Researcher: The target is a DinB-like domain-containing protein from an Acidobacteriota bacterium: MRTTELLLDELNRVFGGNAWHGPALRNLLDGVSEKQSVARPLPNAHSILELVVHVGTWMDVVARRLAGNVVDSTTVPDWSDVTKRSWRGVIEELERAQSRLCDAVARMSTDDLQSPVPGKQLTKHEEILGVLNHTVYHSGQISLLKKS

The starting design is an antibody Fv: VH: EVQLQQSGPELVQPGASVKISCKTSGYKFTATRMHWVKQSHGKSLEWIGGINAGILTTSYKQSFKDKATLTVDKSSSTAYMELNSLTSEDSAVYYCATNSPYYWGQGTLVTVSA VL: DILLTQSPAILSVSPGERVSFSCRASQSVSYNFHWFQQRINGSPRLLIEYTSLLASGIPSRFSGSGSGTDFTLTINSVESEDIADYYCQQDKGSPATFGSGTKLEIK

Folding the sequences together gives this model.
Amino acid sequence: MRTTELLLDELNRVFGGNAWHGPALRNLLDGVSEKQSVARPLPNAHSILELVVHVGTWMDVVARRLAGNVVDSTTVPDWSDVTKRSWRGVIEELERAQSRLCDAVARMSTDDLQSPVPGKQLTKHEEILGVLNHTVYHSGQISLLKKS
Amino acid sequence: EVQLQQSGPELVQPGASVKISCKTSGYKFTATRMHWVKQSHGKSLEWIGGINAGILTTSYKQSFKDKATLTVDKSSSTAYMELNSLTSEDSAVYYCATNSPYYWGQGTLVTVSA
Amino acid sequence: DILLTQSPAILSVSPGERVSFSCRASQSVSYNFHWFQQRINGSPRLLIEYTSLLASGIPSRFSGSGSGTDFTLTINSVESEDIADYYCQQDKGSPATFGSGTKLEIK
């Protein structure tokens, strides 16, 4: 199995299921109500809605970088204002972001993985691992918030 | 090489249903979403909905929620769209398309005749 | 829904001329903005992905620019094979939406 196929498989597993670590992100979002999504049970932490928007934002950043864009992190709306966002709409946007990321990885050759991300010193392989880990990291936060 | 091969033209009566197929090859079918797009004669493209072939989640434009049903058959790498309760307003060319990069099927003409 | 307004509806130019297509979004779509070509009796074909990235196999005479709400597709020197309809599309917001299209005619 090519390295790109392994990375793609892991991206799908952490998002949609049979992840090694536990519940996949999309599975965690099942059963979260709109009221629960905007709640802030920890006042100094982000809501589930904010976390989902944040994860989707960085999936899109990585997809753009893999496609050849120079995306300076300082220009990214890291934590967007969610006051006008609907929970169902945000989930649909997250699914599209995941799909764009997976498409970008699926069209890469193994040799492309060793190439640097445009404008950065990280390889594309490292960038993909970064967004994979980022998804799992915030899934853990969502899992805890869901229980509050 | 990615290919999306759609089923052939349909001529149907009002009130009938039609099921359009989109068979894929050269692409990891379960990795991404399949989208469906309507193009009425002389009009712009209109997104109908999408389905993630791996986790089977669907989304629809609200105006199509009661009109279209999206399904997949993973074993044949084929996506389907069923249109129900057809009227003359449903006469159009219907496309399947992958998410980025957008590969498109050749289109399926559906004609609803009085 | 995010409305995409394309202008003009028809562009009529001579071979070799530079032409620009305009598309305006009713709200910001960030960089999730794409351009498609559709020749007569053909399927849509991706030209520009993510505002400015040339799709694989597309001639370098095509380019895209813009951000936020105002986007432009440019053909630097029009060729006869470029006769087609051109559509903009956003897929940042739900639902994904397309512009009404601009027809390119060659004199």
């Amino acid at each position: 199995m090519r390295t790109t196929e392994l990375l793609l498989d892991e991206l799908n597993r952490v998002f949609g299921g049979n992840a090694w670590h536990g519940p996949a992100l999309r599975n965690l979002l099942d059963g979260v109500s709109e009221k629960q999504s905007v709640a802030r049970p920890l006042p100094n932490a982000h809501s589930i809605l904010e976390l989902v928007v944040h994860v989707g934002t960085w999936m899109d950043v990585v997809a753009r970088r893999l496609a050849g864009n120079v995306v300076d992190s300082t220009t990214v709306p890291d934590w967007s204002d969610v006051t006008k966002r609907s929970w169902r709409g945000v989930i649909e946007e997250l699914e599209r972001a995941q799909s764009r990321l997976c498409d970008a990885v699926a069209r890469m050759s193994t040799d492309d993985l060793q190439s640097p991300v445009p404008g950065k010193q990280l390889t594309k392989h490292e960038e993909i691992l970064g967004v994979l880990n980022h998804t799992v990291y915030h899934s853990g936060q969502i899992s805890l918030l869901k229980k509050s | 090489e990615v290919q999306l091969q759609q089923s052939g033209p349909e001529l149907v009566q009002p009130g009938a249903s039609v099921k359009i197929s989109c068979k894929t090859s050269g692409y990891k079918f379960t990795a991404t979403r399949m989208h469906w797009v309507k193009q009425s004669h002389g009009k712009s493209l209109e997104w109908i909905g999408g389905i993630n072939a791996g986790i089977l989640t669907t989304s629809y434009k609200q105006s199509f929620k009661d009109k279209a049903t999206l399904t997949v058959d993973k074993s044949s790498s084929t996506a389907y769209m069923e249109l129900n309760s057809l009227t003359s307003e449903d006469s159009a060319v219907y496309y399947c398309a992958t998410n980025s990069p957008y590969y498109w099927g050749q289109g399926t003409l559906v004609t609803v005749s009085a | 829904d995010i409305l995409l307004t394309q202008s003009p509806a028809i562009l009529s130019v001579s071979p070799g001329e530079r032409v620009s297509f305009s598309c305006r979004a009713s709200q910001s779509v960030s960089y999730n903005f794409h351009w498609f070509q559709q020749r007569i009796n053909g399927s849509p074909r991706l030209l520009i992905e993510y505002t400015s990235l040339l799709a694989s196999g597309i001639p370098s005479r095509f380019s895209g620019s813009g951000s936020g709400t105002d986007f432009t597709l440019t053909i630097n020197s029009v060729e006869s094979e470029d006769i087609a309809d051109y559509y903009c599309q956003q897929d940042k917001g739900s639902p994904a939406t397309f512009g009404s299209g601009t027809k390119l005619e060659i004199k």

How does it sit on the target?

Modeller: All structures and binding effects here are predicted by computation rather than measured at the bench. Numbering runs sequentially along each chain, and antibody residues are marked heavy or light.

The Fv covers a mostly helical, highly charged surface. Light Asp91 in CDR-L3 forms a salt bridge with target Arg100, as does light Glu49 in the framework with target Arg107. Light Tyr31 and Tyr50 lie against target Arg64. Heavy Tyr27 and Thr32 hydrogen-bond to target Asp103, while heavy Ile55 rests on target Phe15 and Gly16.

Researcher: What happens with light L53Y and light S94P together?

Modeller: They bring a large predicted loss, so the starting design remains the current lead. Light Leu53 in CDR-L2 normally touches target Ala67 and Asn69, and light Ser94 in CDR-L3 hydrogen-bonds to target Glu92. The mutant cannot be placed reliably. Tyrosine may be too bulky, and proline removes a hydroxyl while constraining the loop, but either mutation could be responsible.

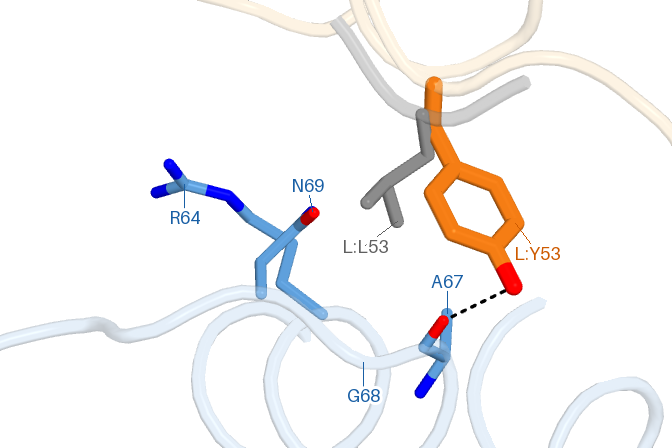
Light L53Y is shown near target Arg64, Ala67, Gly68 and Asn69, with the old side chain gray, the new one orange and target residues blue. The close-ups each come from a single predicted structure, whose polar contacts are dashed; a bond that most other predictions lack is treated as absent in the text.

Researcher: And light L53S alone?

Modeller: Computed binding is about the same, and the mutation is not kept. Serine trades leucine's packing for a hydrogen bond to target Asn69. Elsewhere, target Arg107 loses its salt bridge to light Glu49 but gains a backbone hydrogen bond with heavy Ser100. These and other shifts may roughly cancel.

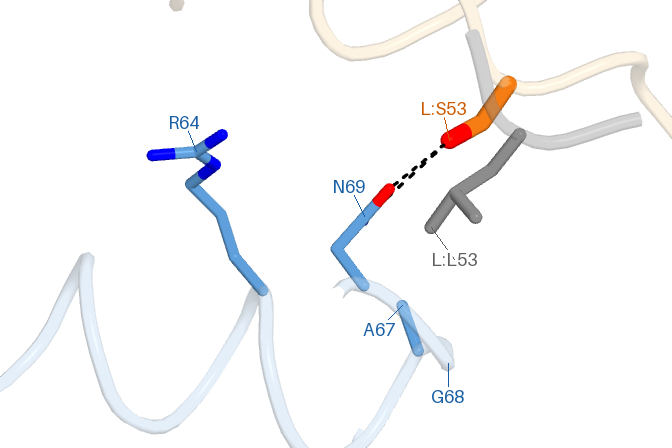
Light L53S is shown with target Arg64, Ala67, Gly68 and Asn69.

Researcher: What about light E49L, in the framework?

Modeller: It underperforms in silico and is dropped. Leucine cannot replace glutamate's salt bridge to target Arg107. Losing that charge pairing is a plausible cause, although there is no dependable pose to show what leucine does instead.

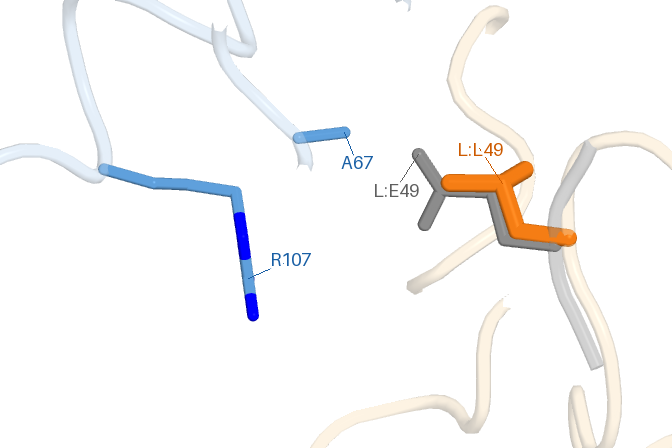
Light E49L appears beside target Ala67 and Arg107.

Researcher: How does light D91T fare?

Modeller: Computed binding goes down sharply, leaving the current lead unchanged. Light Asp91 has backbone hydrogen bonds with target Arg96 and Arg100, besides its salt bridge to the latter. Threonine is neutral and branches close to the backbone, so it might disturb both the charge pairing and the loop's shape. The mutant's placement is too uncertain to tell.

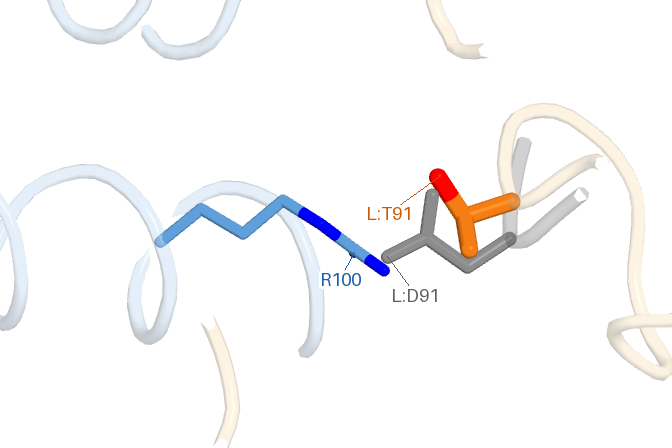
Light D91T is drawn with target Arg100.

Researcher: What does light N32F do in CDR-L1?

Modeller: It gives a predicted gain and becomes the current lead. Asparagine only grazes target Asp60 and Arg100, whereas phenylalanine packs against both. Charged side chains also offer surfaces for packing, notably arginine's hydrocarbon stem and flat tip, and the ring probably fills spare room beside them. Elsewhere, heavy Lys28 meets target Leu8, and heavy Ser59 leaves target Glu92.

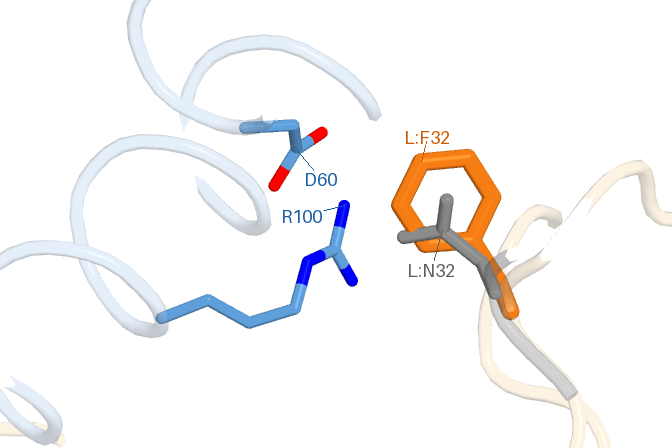
Light N32F is shown with target Asp60 and Arg100.

Researcher: With that carried forward, what about light L53E?

Modeller: This is expected to be a much weaker binder and is discarded. In the current lead, light Leu53 rests on target Ala67; with glutamate, no trustworthy pose emerges. Since serine is tolerated here, losing leucine seems an insufficient explanation. A charge beside that small nonpolar residue may be the greater cost.

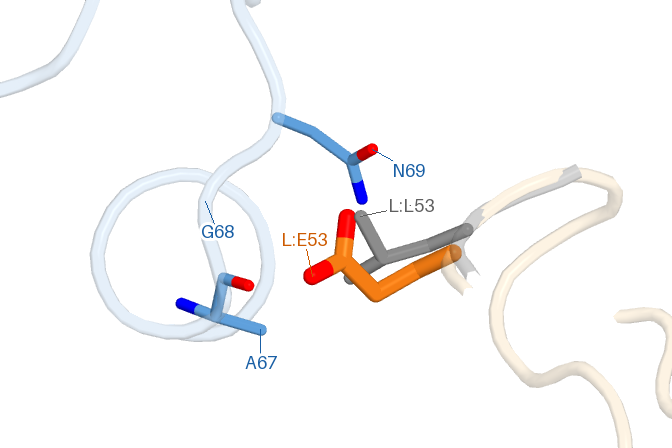
Light L53E appears with target Ala67, Gly68 and Asn69.

Researcher: The next step combines heavy Y102E and light Y50W. What is the result?

Modeller: The pair roughly ties the current lead in silico, and neither is retained. Heavy Tyr102 in CDR-H3 lies against target Arg107, but glutamate finds no lasting contact despite its complementary charge. In CDR-L2, light Tyr50 touches target Arg64 and Arg100, while tryptophan covers target Ala63, Arg64 and Ala67. Hydrogen bonds shift too: heavy Asn52 gains one to target Asn12, and heavy Tyr27 loses its bond to target Asp103. The mutations could offset each other, or both could be nearly neutral.

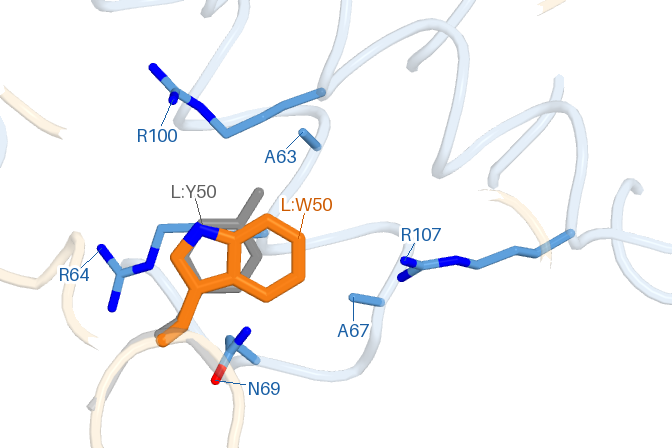
Light Y50W is shown among target Ala63, Arg64, Ala67, Asn69, Arg100 and Arg107.

Researcher: And heavy Y103R, in CDR-H3?

Modeller: That is a predicted loss, so tyrosine stays. It only brushes target Arg107, and the replacement makes no stable target contact. Heavy Tyr27 and Thr32 also lose their contacts with target Asp103. Repulsion from target Arg107 is possible, but the contacts do not settle the cause.

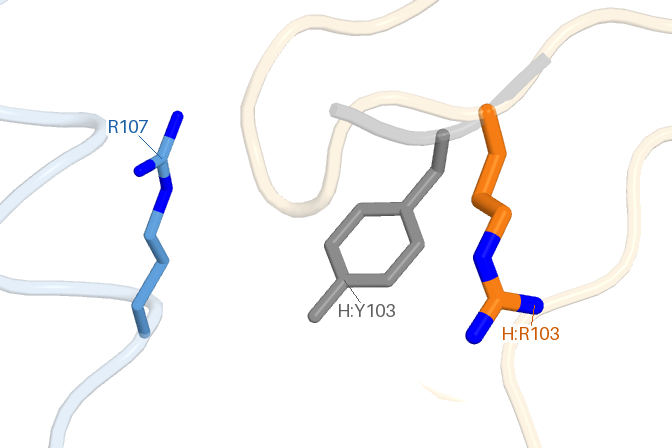
Heavy Y103R is drawn with target Arg107.

Researcher: What follows from heavy I55Q, in CDR-H2?

Modeller: Computed binding goes down, and the current lead stands. Isoleucine covers target Phe15 and Gly16, while glutamine keeps only the glycine contact. The salt bridge between heavy Arg33 and target Glu95 also disappears. A polar amide is probably a poorer partner for this nonpolar patch.

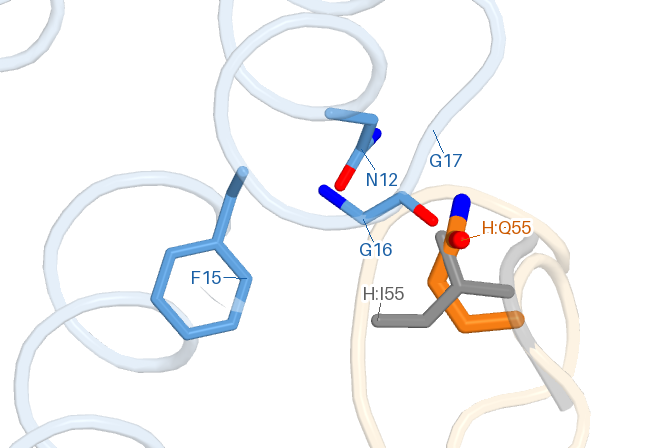
Heavy I55Q appears near target Asn12, Phe15, Gly16 and Gly17.

Researcher: How about light Y31R together with light F32W?

Modeller: The pair underperforms badly in silico and is set aside. In the current lead, light Tyr31 lies against target Arg64, and light Phe32 against target Asp60 and Arg100. The mutant has no reliable pose. The new arginine could repel target Arg64, and tryptophan could overfill the space that suits phenylalanine, but this step cannot separate those effects.

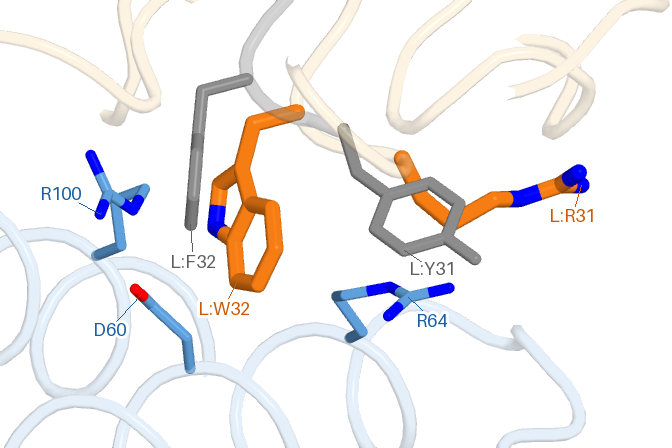
Light Y31R and F32W are shown with target Asp60, Arg64 and Arg100.

Researcher: What does heavy N99L do in CDR-H3?

Modeller: It produces a large predicted gain and joins light N32F in the current lead. Asparagine touches target Ser99. Leucine instead settles against target Asp103 and Arg107, a helical turn apart, and makes a backbone hydrogen bond with that arginine. A similarly sized nonpolar side chain may fit better along their stems and help position the loop. Heavy Lys28 also reaches target Glu5. Heavy Tyr27 and Thr32 again lose their contacts with target Asp103, which suggests those are dispensable.

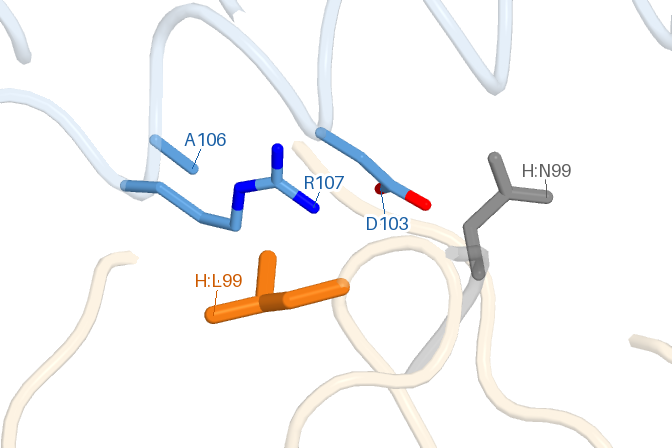
Heavy N99L is shown with target Asp103, Ala106 and Arg107, with the old binder superimposed on the new pose.

Researcher: From there, what about light S94K?

Modeller: Computed binding hardly moves, so serine stays. It has only glancing contact with target Glu92 and Arg96, while lysine forms a salt bridge with that glutamate. The attraction may only just repay the cost of shedding water and restraining a flexible side chain.

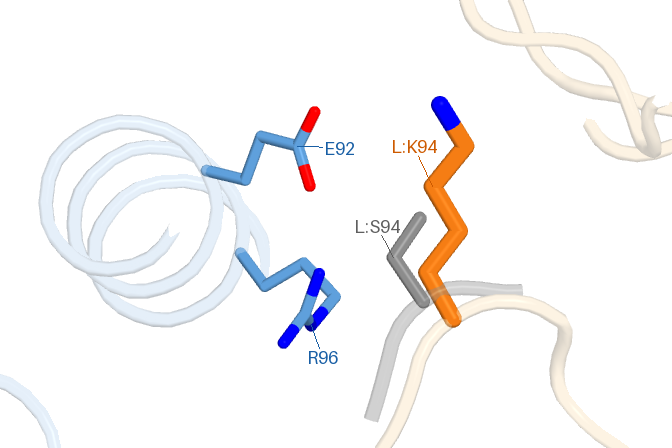
Light S94K appears beside target Glu92 and Arg96.

Researcher: What happens when heavy I55F and heavy P101F come together?

Modeller: The pair outperforms the current lead in silico, and both are carried forward. Heavy Phe55 keeps the contacts with target Phe15 and Gly16 and extends to target Asn12. At heavy position 101 in CDR-H3, neither proline nor phenylalanine touches the target consistently. Broader packing by heavy Phe55 is the visible change, but replacing proline could alter the loop, so neither mutation can take the credit alone.

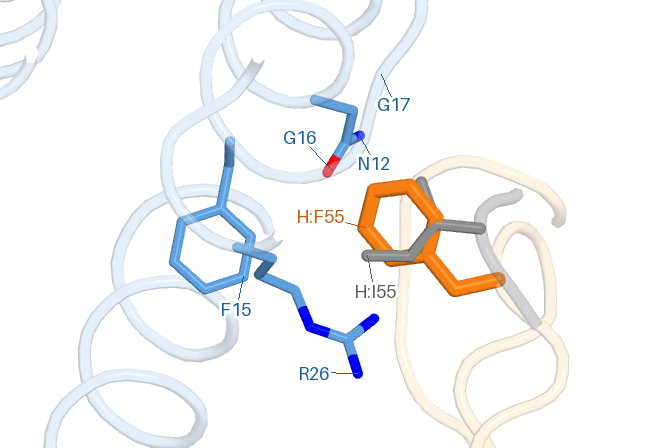
Heavy I55F is drawn with target Asn12, Phe15, Gly16, Gly17 and Arg26.

Researcher: And light Y50R?

Modeller: It is expected to be a weaker binder and is not adopted. Tyrosine now lies against target Arg64 and Ala67, and arginine keeps only the former contact. Giving up the ring's packing while bringing positive charges together probably explains the loss.

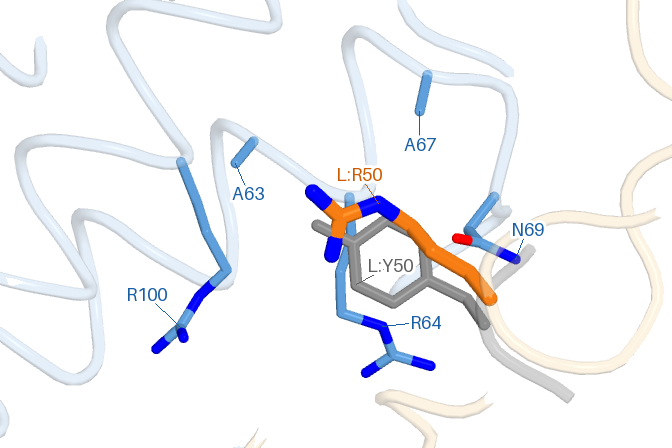
Light Y50R is shown among target Ala63, Arg64, Ala67, Asn69 and Arg100.

Researcher: How does heavy S100Y fare in CDR-H3?

Modeller: Computed binding goes down, so serine is retained. Serine hydrogen-bonds to target Asp103 through both backbone and side chain. Tyrosine keeps the backbone bond and packs against target Arg100 and Asp103, but loses the side-chain bond. A hydroxyl held close to the backbone seems more useful here than added bulk.

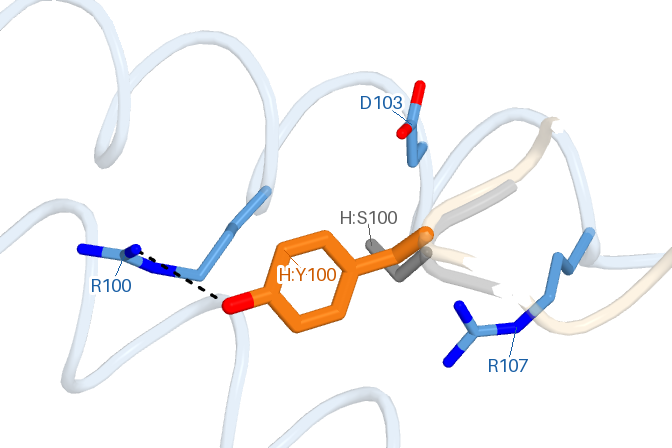
Heavy S100Y appears with target Arg100, Asp103 and Arg107.

Researcher: Which design comes out best overall?

Modeller: The one carrying light N32F with heavy I55F, N99L and P101F. It is expected to be a much stronger binder than the starting design, and its interface is predicted with confidence.

Its sequence is: VH: EVQLQQSGPELVQPGASVKISCKTSGYKFTATRMHWVKQSHGKSLEWIGGINAGFLTTSYKQSFKDKATLTVDKSSSTAYMELNSLTSEDSAVYYCATLSFYYWGQGTLVTVSA VL: DILLTQSPAILSVSPGERVSFSCRASQSVSYFFHWFQQRINGSPRLLIEYTSLLASGIPSRFSGSGSGTDFTLTINSVESEDIADYYCQQDKGSPATFGSGTKLEIK

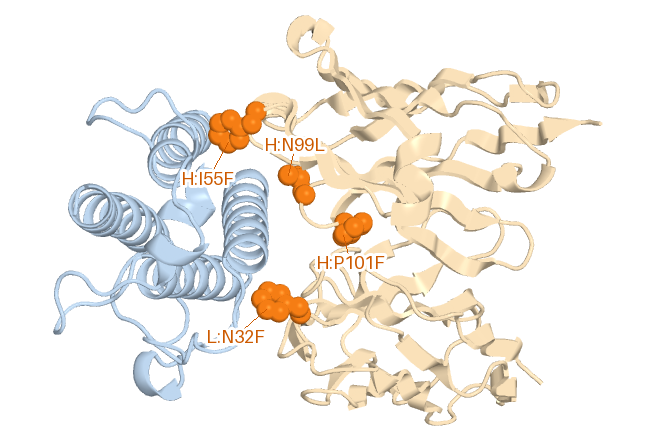
The final complex shows the target in pale blue and the binder in pale orange, with side chains that differ from the start as orange spheres.

Researcher: What does this target want from a binder?

Modeller: The predictions favor nonpolar and aromatic packing along its charged helices. Heavy Leu99 lies on target Asp103 and Arg107, light Phe32 on target Asp60 and Arg100, and light Tyr31 and Tyr50 on target Arg64. A hydrophobic side chain at heavy position 55 suits target Phe15 and Gly16, although the gain with phenylalanine is seen only alongside heavy P101F.

They also favor keeping particular polar residues: light Glu49 opposite target Arg107, the small heavy Ser100 at target Asp103, and light Asp91 at target Arg100, even though only a backbone hydrogen bond links that pair in the final model.

They disfavor arginine at light position 50 or heavy position 103, glutamate at light position 53, glutamine at heavy position 55 and tyrosine at heavy position 100. The light-chain pairs L53Y with S94P and Y31R with F32W also fare poorly. On this charged surface, the predicted gains accompany better packing, while an added salt bridge makes little difference.